# Editing a minibinder against an Actinomyces cupin domain-containing protein

The target is a cupin domain-containing protein from Actinomyces.

Target sequence: MTISETTSSARDSSVHTGLSADFPMTTGEKKVREVVNNELLVVVEFVLGADQLIHEEEPSPMPTVLHVLEGTIRFFIDGIEHELSAGDVAYMATGARHGGRSVSAARFSLVGLKQGGASV

Starting binder sequence: EPGLIAEAYQLAVERGLQPLVDMFASLFFTPQIDDDADEIRREYERRFRRIARRHARTRRLRRLYRRIRRLLRRLFRRLRRR

Co-folded model of the target and the binder:
Amino acid sequence: MTISETTSSARDSSVHTGLSADFPMTTGEKKVREVVNNELLVVVEFVLGADQLIHEEEPSPMPTVLHVLEGTIRFFIDGIEHELSAGDVAYMATGARHGGRSVSAARFSLVGLKQGGASV
Amino acid sequence: EPGLIAEAYQLAVERGLQPLVDMFASLFFTPQIDDDADEIRREYERRFRRIARRHARTRRLRRLYRRIRRLLRRLFRRLRRR
């Protein structure tokens, strides 16, 4: 059996509702939901409490869009730190070193573009 | 030691190993939850074993999968240090 954490098909549309209602930002726990994972891209949503590590500095394996939905995070990209709040967007190219920590309880999404449809 | 996921992902892309591309993309976006590190490791090792059983059918492919497994194990040793 092939790994059935199997991606969905990029030919199929989907709708994902209720995400903001499912987790209060006051819990203090980190949670992630994989919203979409098909052959072209992956979409995840993170929720975390204040003053929590998002992750340690890592080079990005793929082009990645980060969109802050609620709260504030402090996020560095290639050595430059940014304070990002609801509505702010960051783009990390392949290889960009990034990482960060929440300032407040926060919610953000990440969209990663898989190599199959884009440059290295 | 930083960038092990990116290294594994790139190797899978270069060699056309789509199930591993999908797995490492998923792993990269999985939060490193301090209390769940062993659970995450076991889940992804299970996924890797399933993929290898189905797809590593030649001596060359088995050698390649072994390289990638070593990267995965190095990653999880690093995560345990937290």

Every structure and binding outcome described here comes from prediction, and none has been measured.

## Trial 1: D22W

The starting design is the first reference. Its D22, in helix 2, rests against target T7 and forms a salt bridge with target K114. With tryptophan there, the design scores below the reference. No reliable bound arrangement emerges, so new contacts cannot be assigned. A bulky ring is probably a poor substitute for a small polar partner to the lysine.

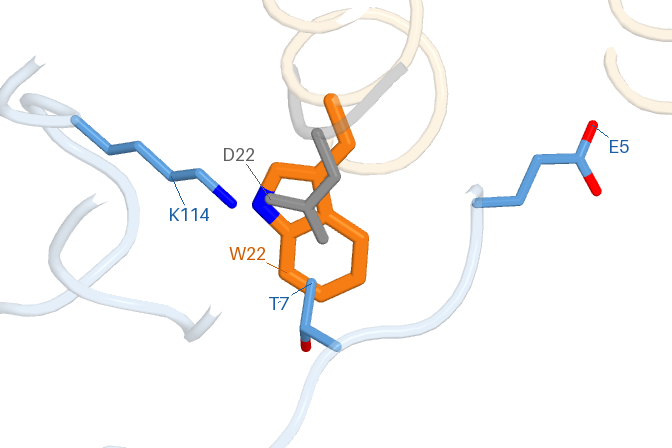
D22W near target E5, T7 and K114, with the old side chain in gray, the new one in orange and target residues in blue. Only one of the repeated predictions is pictured each time, with dashes for its possible hydrogen bonds; a bond that most other predictions lack is treated as absent in the text.

## Trial 2: I51Q

Binder I51, in helix 3, makes no consistent contact with the target. Computed binding goes down when it becomes glutamine, and the binder's placement becomes uncertain. Interface contacts do not explain this, although the isoleucine may support the binder's own fold.

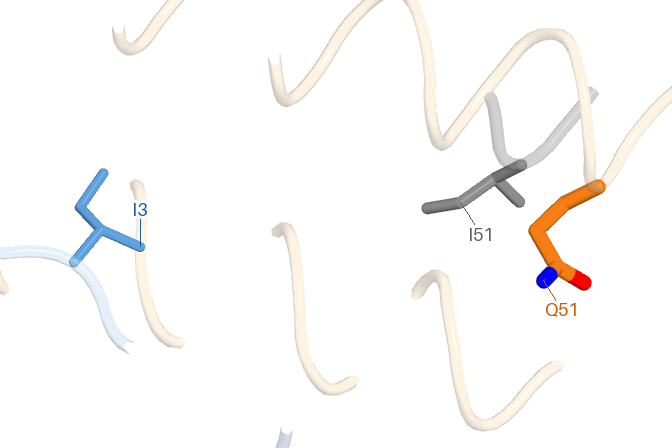
I51Q, shown with target I3.

## Trial 3: Q32L

Leucine replaces binder Q32, a helix 2 residue without a regular partner on the target. The design scores far above the reference and takes its place.

The binder shifts, and L32 lies against target F46 and E57 while its backbone hydrogen bonds to that of target H55. In helix 1, the backbones of binder L4 and I5 gain hydrogen bonds to target E58, while binder P31 leaves target V32. Leucine's nonpolar packing plausibly favors a placement that engages both helices.

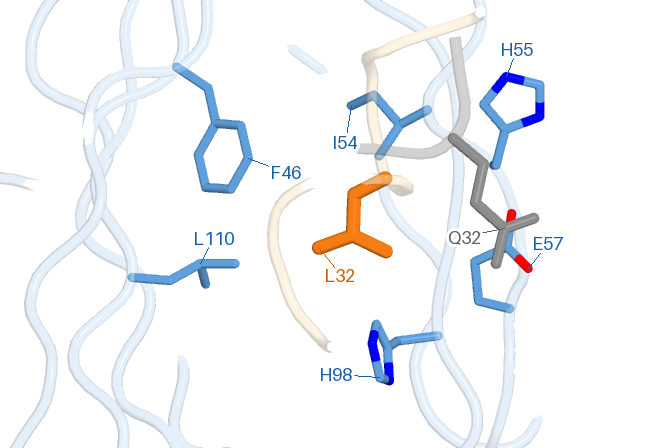
Q32L near target F46, H55, E57 and H98, with the old binder overlaid on the new pose.

## Trial 4: R82S

The binder's C-terminal R82 touches target H55 and forms a salt bridge with target E57. Shortening it to serine sends computed binding sharply down. S82 finds no lasting partner, and the helix 1 hydrogen bonds to target E58 also disappear. Arginine's reach and charge appear to help hold the binder against this acidic loop.

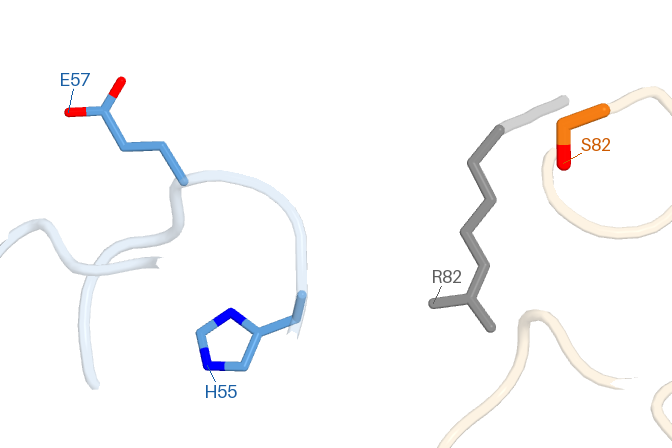
R82S beside target H55 and E57.

## Trial 5: I40Q

This edit puts glutamine at binder I40, in helix 3, which has no persistent target contact. The variant scores far below the reference. Q40 only grazes target M1, yet binder L4 and I5 lose their hold on target E58. The effect is probably indirect, perhaps through altered packing among the binder's helices.

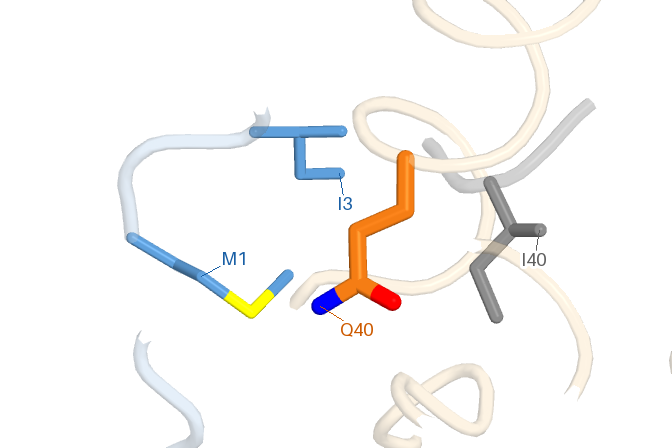
I40Q with target M1 and I3.

## Trial 6: L32V

Binder L32, which contacts target F46 and E57 and pairs with the backbone of target H55, becomes valine. Computed binding goes down by a wide margin.

The valine keeps none of these contacts, helix 1 releases target E58, and binder P31 returns to target V32. Nonpolar character alone thus seems insufficient. Valine is shorter and branches nearer the backbone, which may prevent it from sitting as leucine does.

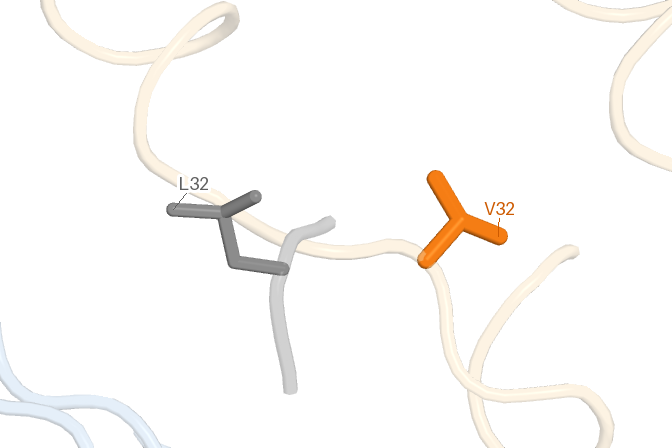
L32V, with the old binder overlaid on the new pose and no target residue near enough to draw.

## Trial 7: I5F

In helix 1, binder I5 leans on target E58 and hydrogen bonds to it through the backbone. The phenylalanine variant scores below the reference. F5 touches target E58 and P61, but the hydrogen bond is gone, as is the contact between binder P31 and target E57. The larger ring may push the backbone away from the glutamate.

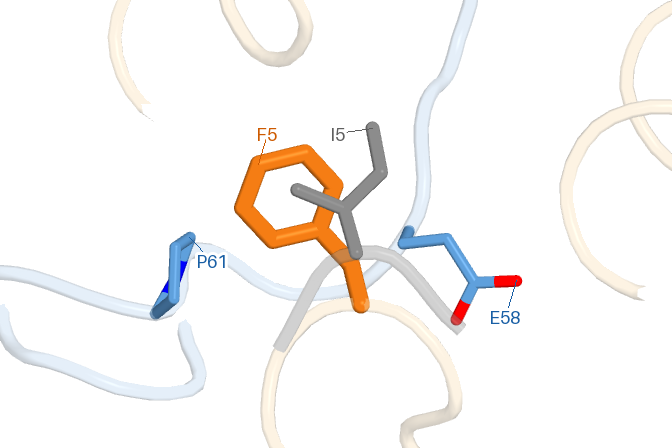
I5F next to target E58 and P61.

## Trial 8: L4N

Asparagine replaces binder L4, whose backbone hydrogen bonds to target E58 from the start of helix 1. Computed binding goes down steeply, and the prediction settles on no dependable pose. The old contact does not explain this, since asparagine has the same backbone groups. Its polarity or weaker helix preference may disturb the local structure.

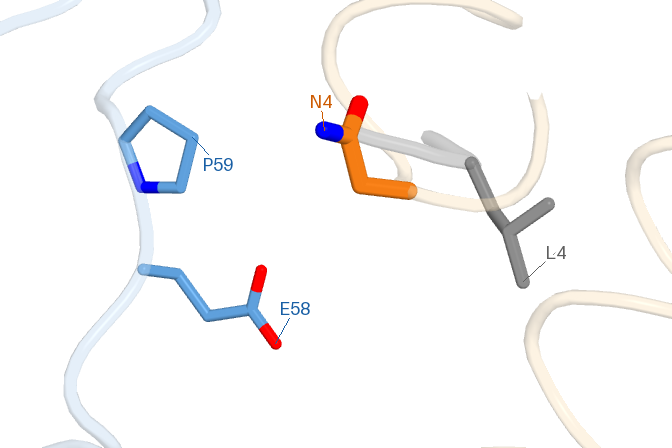
L4N with target E58 and P59.

## Trial 9: F28W

Binder F28, in helix 2, nestles against target P59, S60, P61 and H98. Enlarged to tryptophan, it yields a design that scores far below the reference.

W28 retains target P59, S60 and P61 but loses H98. Binder I5, P31 and L32 also lose packing against target E58, E57 and F46, respectively. The site appears to fit a phenyl ring closely, so that extra bulk displaces neighboring contacts.

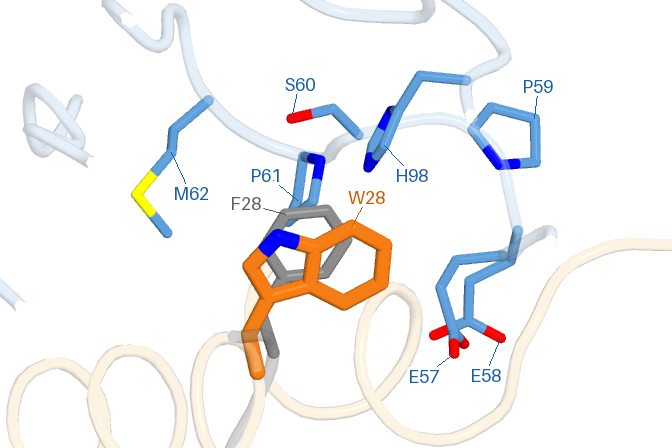
F28W among target P59, S60, P61 and H98.

## Trial 10: P31K

Binder P31, in helix 2, sits against target E57 and is changed to lysine. Computed binding goes up, and the reference now carries P31K along with Q32L.

The lysine only brushes target H55, E57 and E58. Elsewhere, binder L32 reaches target H98 and binder E39 reaches target I3, while binder D22 leaves target T7. A positive charge near the glutamates may help, as may removing proline's backbone constraint, but the contacts do not distinguish these explanations.

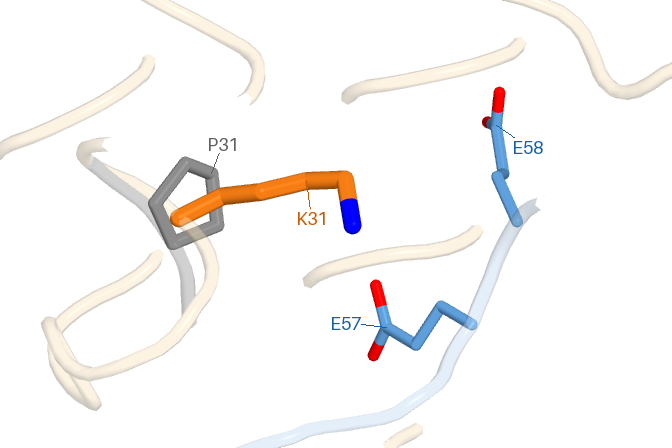
P31K beside target E57 and E58.

## Trial 11: H55Y

The binder's own H55, in helix 3, has no stable contact with the target. Exchanging it for tyrosine leaves computed binding essentially unchanged, and the edit is not kept. Y55 likewise finds no regular partner, which suggests that neither ring contributes much to the interface.

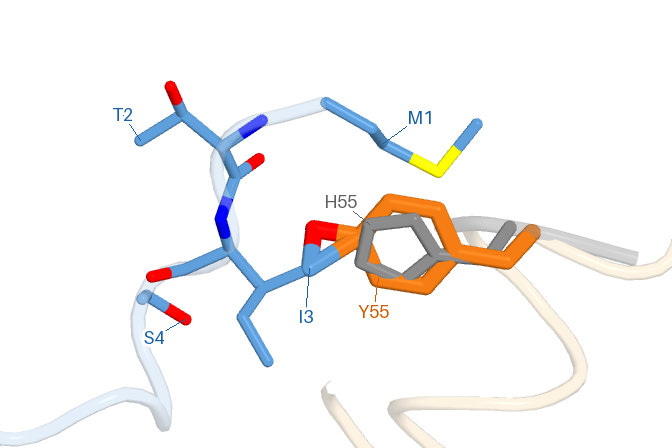
Binder H55Y with target M1, T2, I3 and S4.

## Trial 12: L4A/E43L/R47E

Binder L4 bonds to target E58 through its backbone. In helix 3, binder E43 touches target I3 and lies near the like-charged target E5, while binder R47 touches that glutamate and hydrogen bonds to the backbone of target S4. With alanine, leucine and glutamate in their respective places, the design scores about level with the reference, which is retained.

A4 preserves the backbone bond, whereas L43 and E47 merely skim target M1 and I3, respectively. Relief of repulsion at position 43 might offset the lost arginine contacts, but the individual effects cannot be separated.

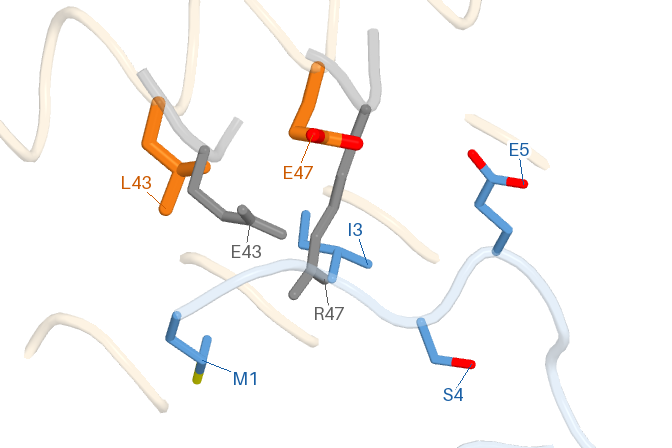
R47E and E43L near target M1, I3, S4 and E5.

## Trial 13: L4F/D22N/S26R

In the reference, the backbones of binder L4 and D22 hydrogen bond to target E58 and N37, respectively. D22 also forms a salt bridge with target K114, and binder S26, in helix 2, hydrogen bonds to target E34. With all three edited, the design scores above the reference and replaces it.

F4 and N22 keep the backbone bonds, and N22 also lies against target N37 and hydrogen bonds to target K114. R26 forms a salt bridge with target E34, rests on target I3 and hydrogen bonds to the backbone of target I3 and S4. Binder V21, A25 and T30 gain packing, while binder L32, D35 and E39 lose some. The wider polar network may account for the gain, though this trial isolates no single edit.

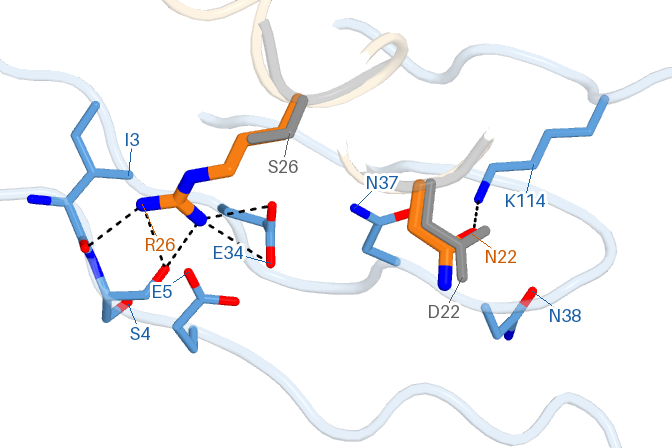
D22N and S26R with target I3, S4, E34, N37 and K114.

## Trial 14: F4L

Binder F4, which contacts target E58 through its backbone, reverts to leucine while N22 and R26 remain. Computed binding goes down markedly.

L4 has no lasting target contact, binder I5 also loses target E58, and binder Q18 leaves target E39. Phenylalanine therefore matters in this background, although leucine and alanine support the backbone bond in earlier ones. The ring may act indirectly by positioning helix 1.

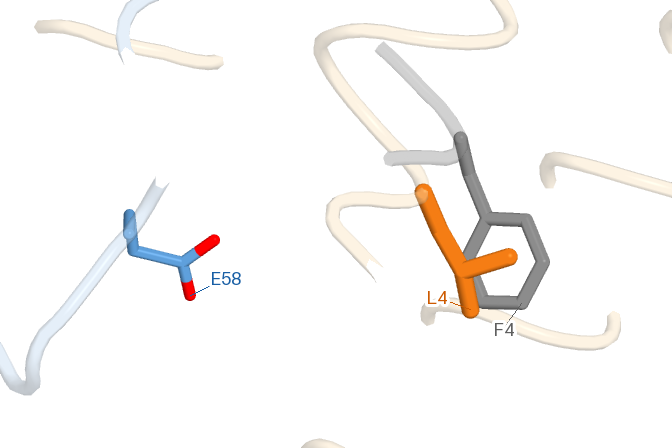
F4L beside target E58.

## Trial 15: R26N/L32H/I33L

These edits all fall in helix 2. Binder R26 links target E34, I3 and S4, and binder L32 pairs with the backbone of target H55. Binder I33 lies against target K30, K31, V32, F46 and L48, with a backbone hydrogen bond to K30. The combined variant scores far below the reference.

The binder moves, and helix 1 loses its bonds to target E58. N26 keeps target I3 and S4 but not E34, H32 contacts target K30, H55 and E58 without the former backbone pairing, and L33 retains only target K31 and V32. Losing the salt bridge and nonpolar packing could both matter, but no edit can be singled out.

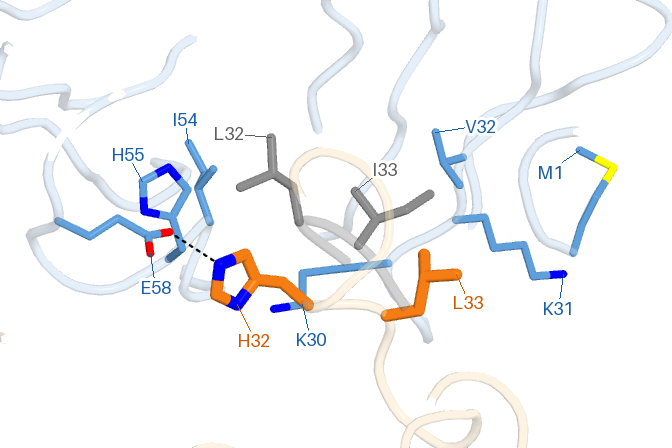
I33L and L32H near target K30, K31, V32, H55 and E58, with the old binder overlaid on the new pose.

## Trial 16: L32K

Lysine replaces binder L32, whose steady contact in the reference is the backbone bond to target H55. Computed binding goes far down. K32 holds no consistent contact, and binder Q18, V21 and N22 lose packing against target E39, K114 and N37, respectively. A flexible, charged side chain here seems to unsettle much of helix 2.

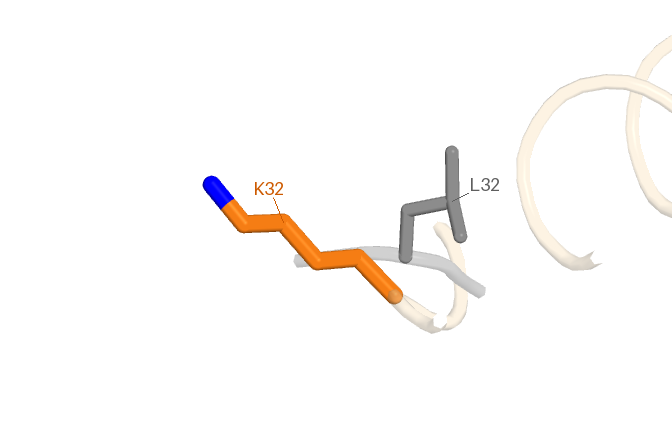
L32K, with the old binder overlaid on the new pose and no target residue within drawing range.

## Trial 17: R26S

Binder R26, which bridges target E34 and the backbone of target I3 and S4, returns to serine. The result scores below the reference. S26 retains only a hydrogen bond to target E34, and binder T30 and L79 lose target V32 and E57, respectively. This reversal supports a contribution from arginine itself, probably through its combination of length and charge.

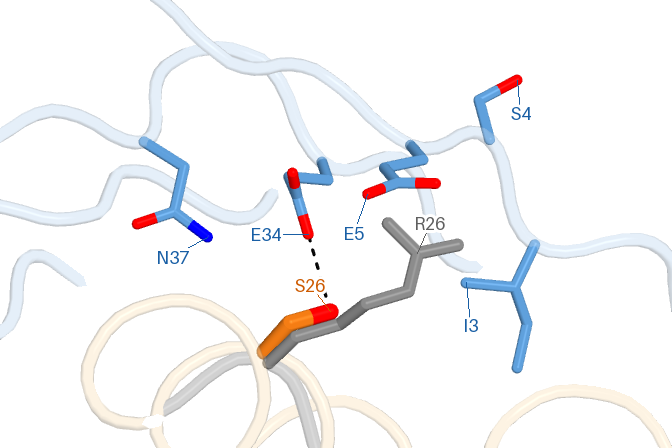
R26S with target I3, S4, E5, E34 and N37.

## Trial 18: L32S

Binder L32, the backbone partner of target H55, becomes serine. This design scores far below the reference. The pose changes, leaving S32 in only glancing contact with target M1 and breaking the helix 1 bonds to target E58. Together with the other variants at this position, this suggests that leucine's size, shape and nonpolar character jointly set the binder's placement.

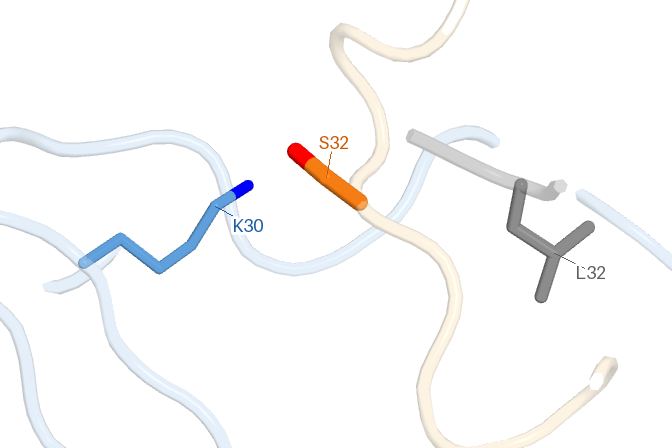
L32S near target K30, with the old binder overlaid on the new pose.

## Final design: L4F/D22N/S26R/P31K/Q32L

The best design is the reference established in trial 13. It scores far above the starting binder, and its interface is predicted with confidence.

Final binder sequence: EPGFIAEAYQLAVERGLQPLVNMFARLFFTKLIDDDADEIRREYERRFRRIARRHARTRRLRRLYRRIRRLLRRLFRRLRRR

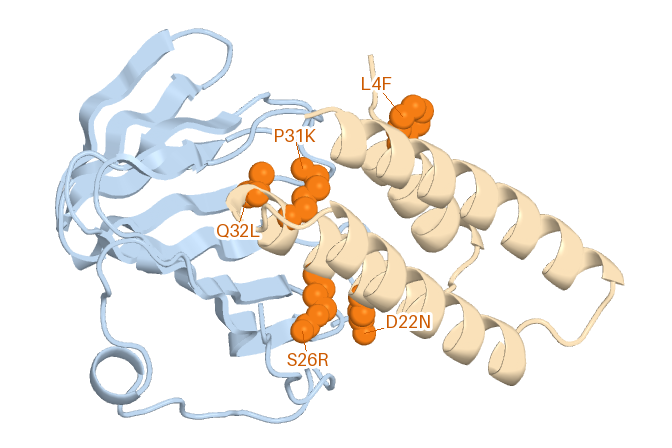
The whole final complex, with the target in pale blue, the binder in pale orange and side chains that differ from the start as orange spheres.

## What the predictions favor for this target

The predictions favor a nonpolar center on binder helix 2. Binder F29, never edited, covers target V42, V44, M62, T64, L110 and G112, and binder I33, never edited alone, reaches target V32, F46 and L48. Position 28 favors phenylalanine against target P61 and H98. Position 32 favors leucine, with its backbone paired to target H55.

Around this center, the modelled interface uses complementary polar groups. Arginine at binder position 26 links target E34 to the target's N-terminal backbone, and position 22 accommodates aspartate or asparagine beside target K114. The target's acidic E57 and E58 are met by binder K31, R78 and R82. The backbone of binder F4 and I5 also bonds to target E58, an interaction lost in many of the largest drops in computed binding.

The predictions disfavor extra aromatic bulk at binder positions 5, 22 and 28, serine in place of R26 or R82, and shorter or polar replacements for L32. At position 4, asparagine fares poorly, as does a return to leucine in the final design. They also favor keeping binder I40 and I51 nonpolar, even though neither steadily touches the target.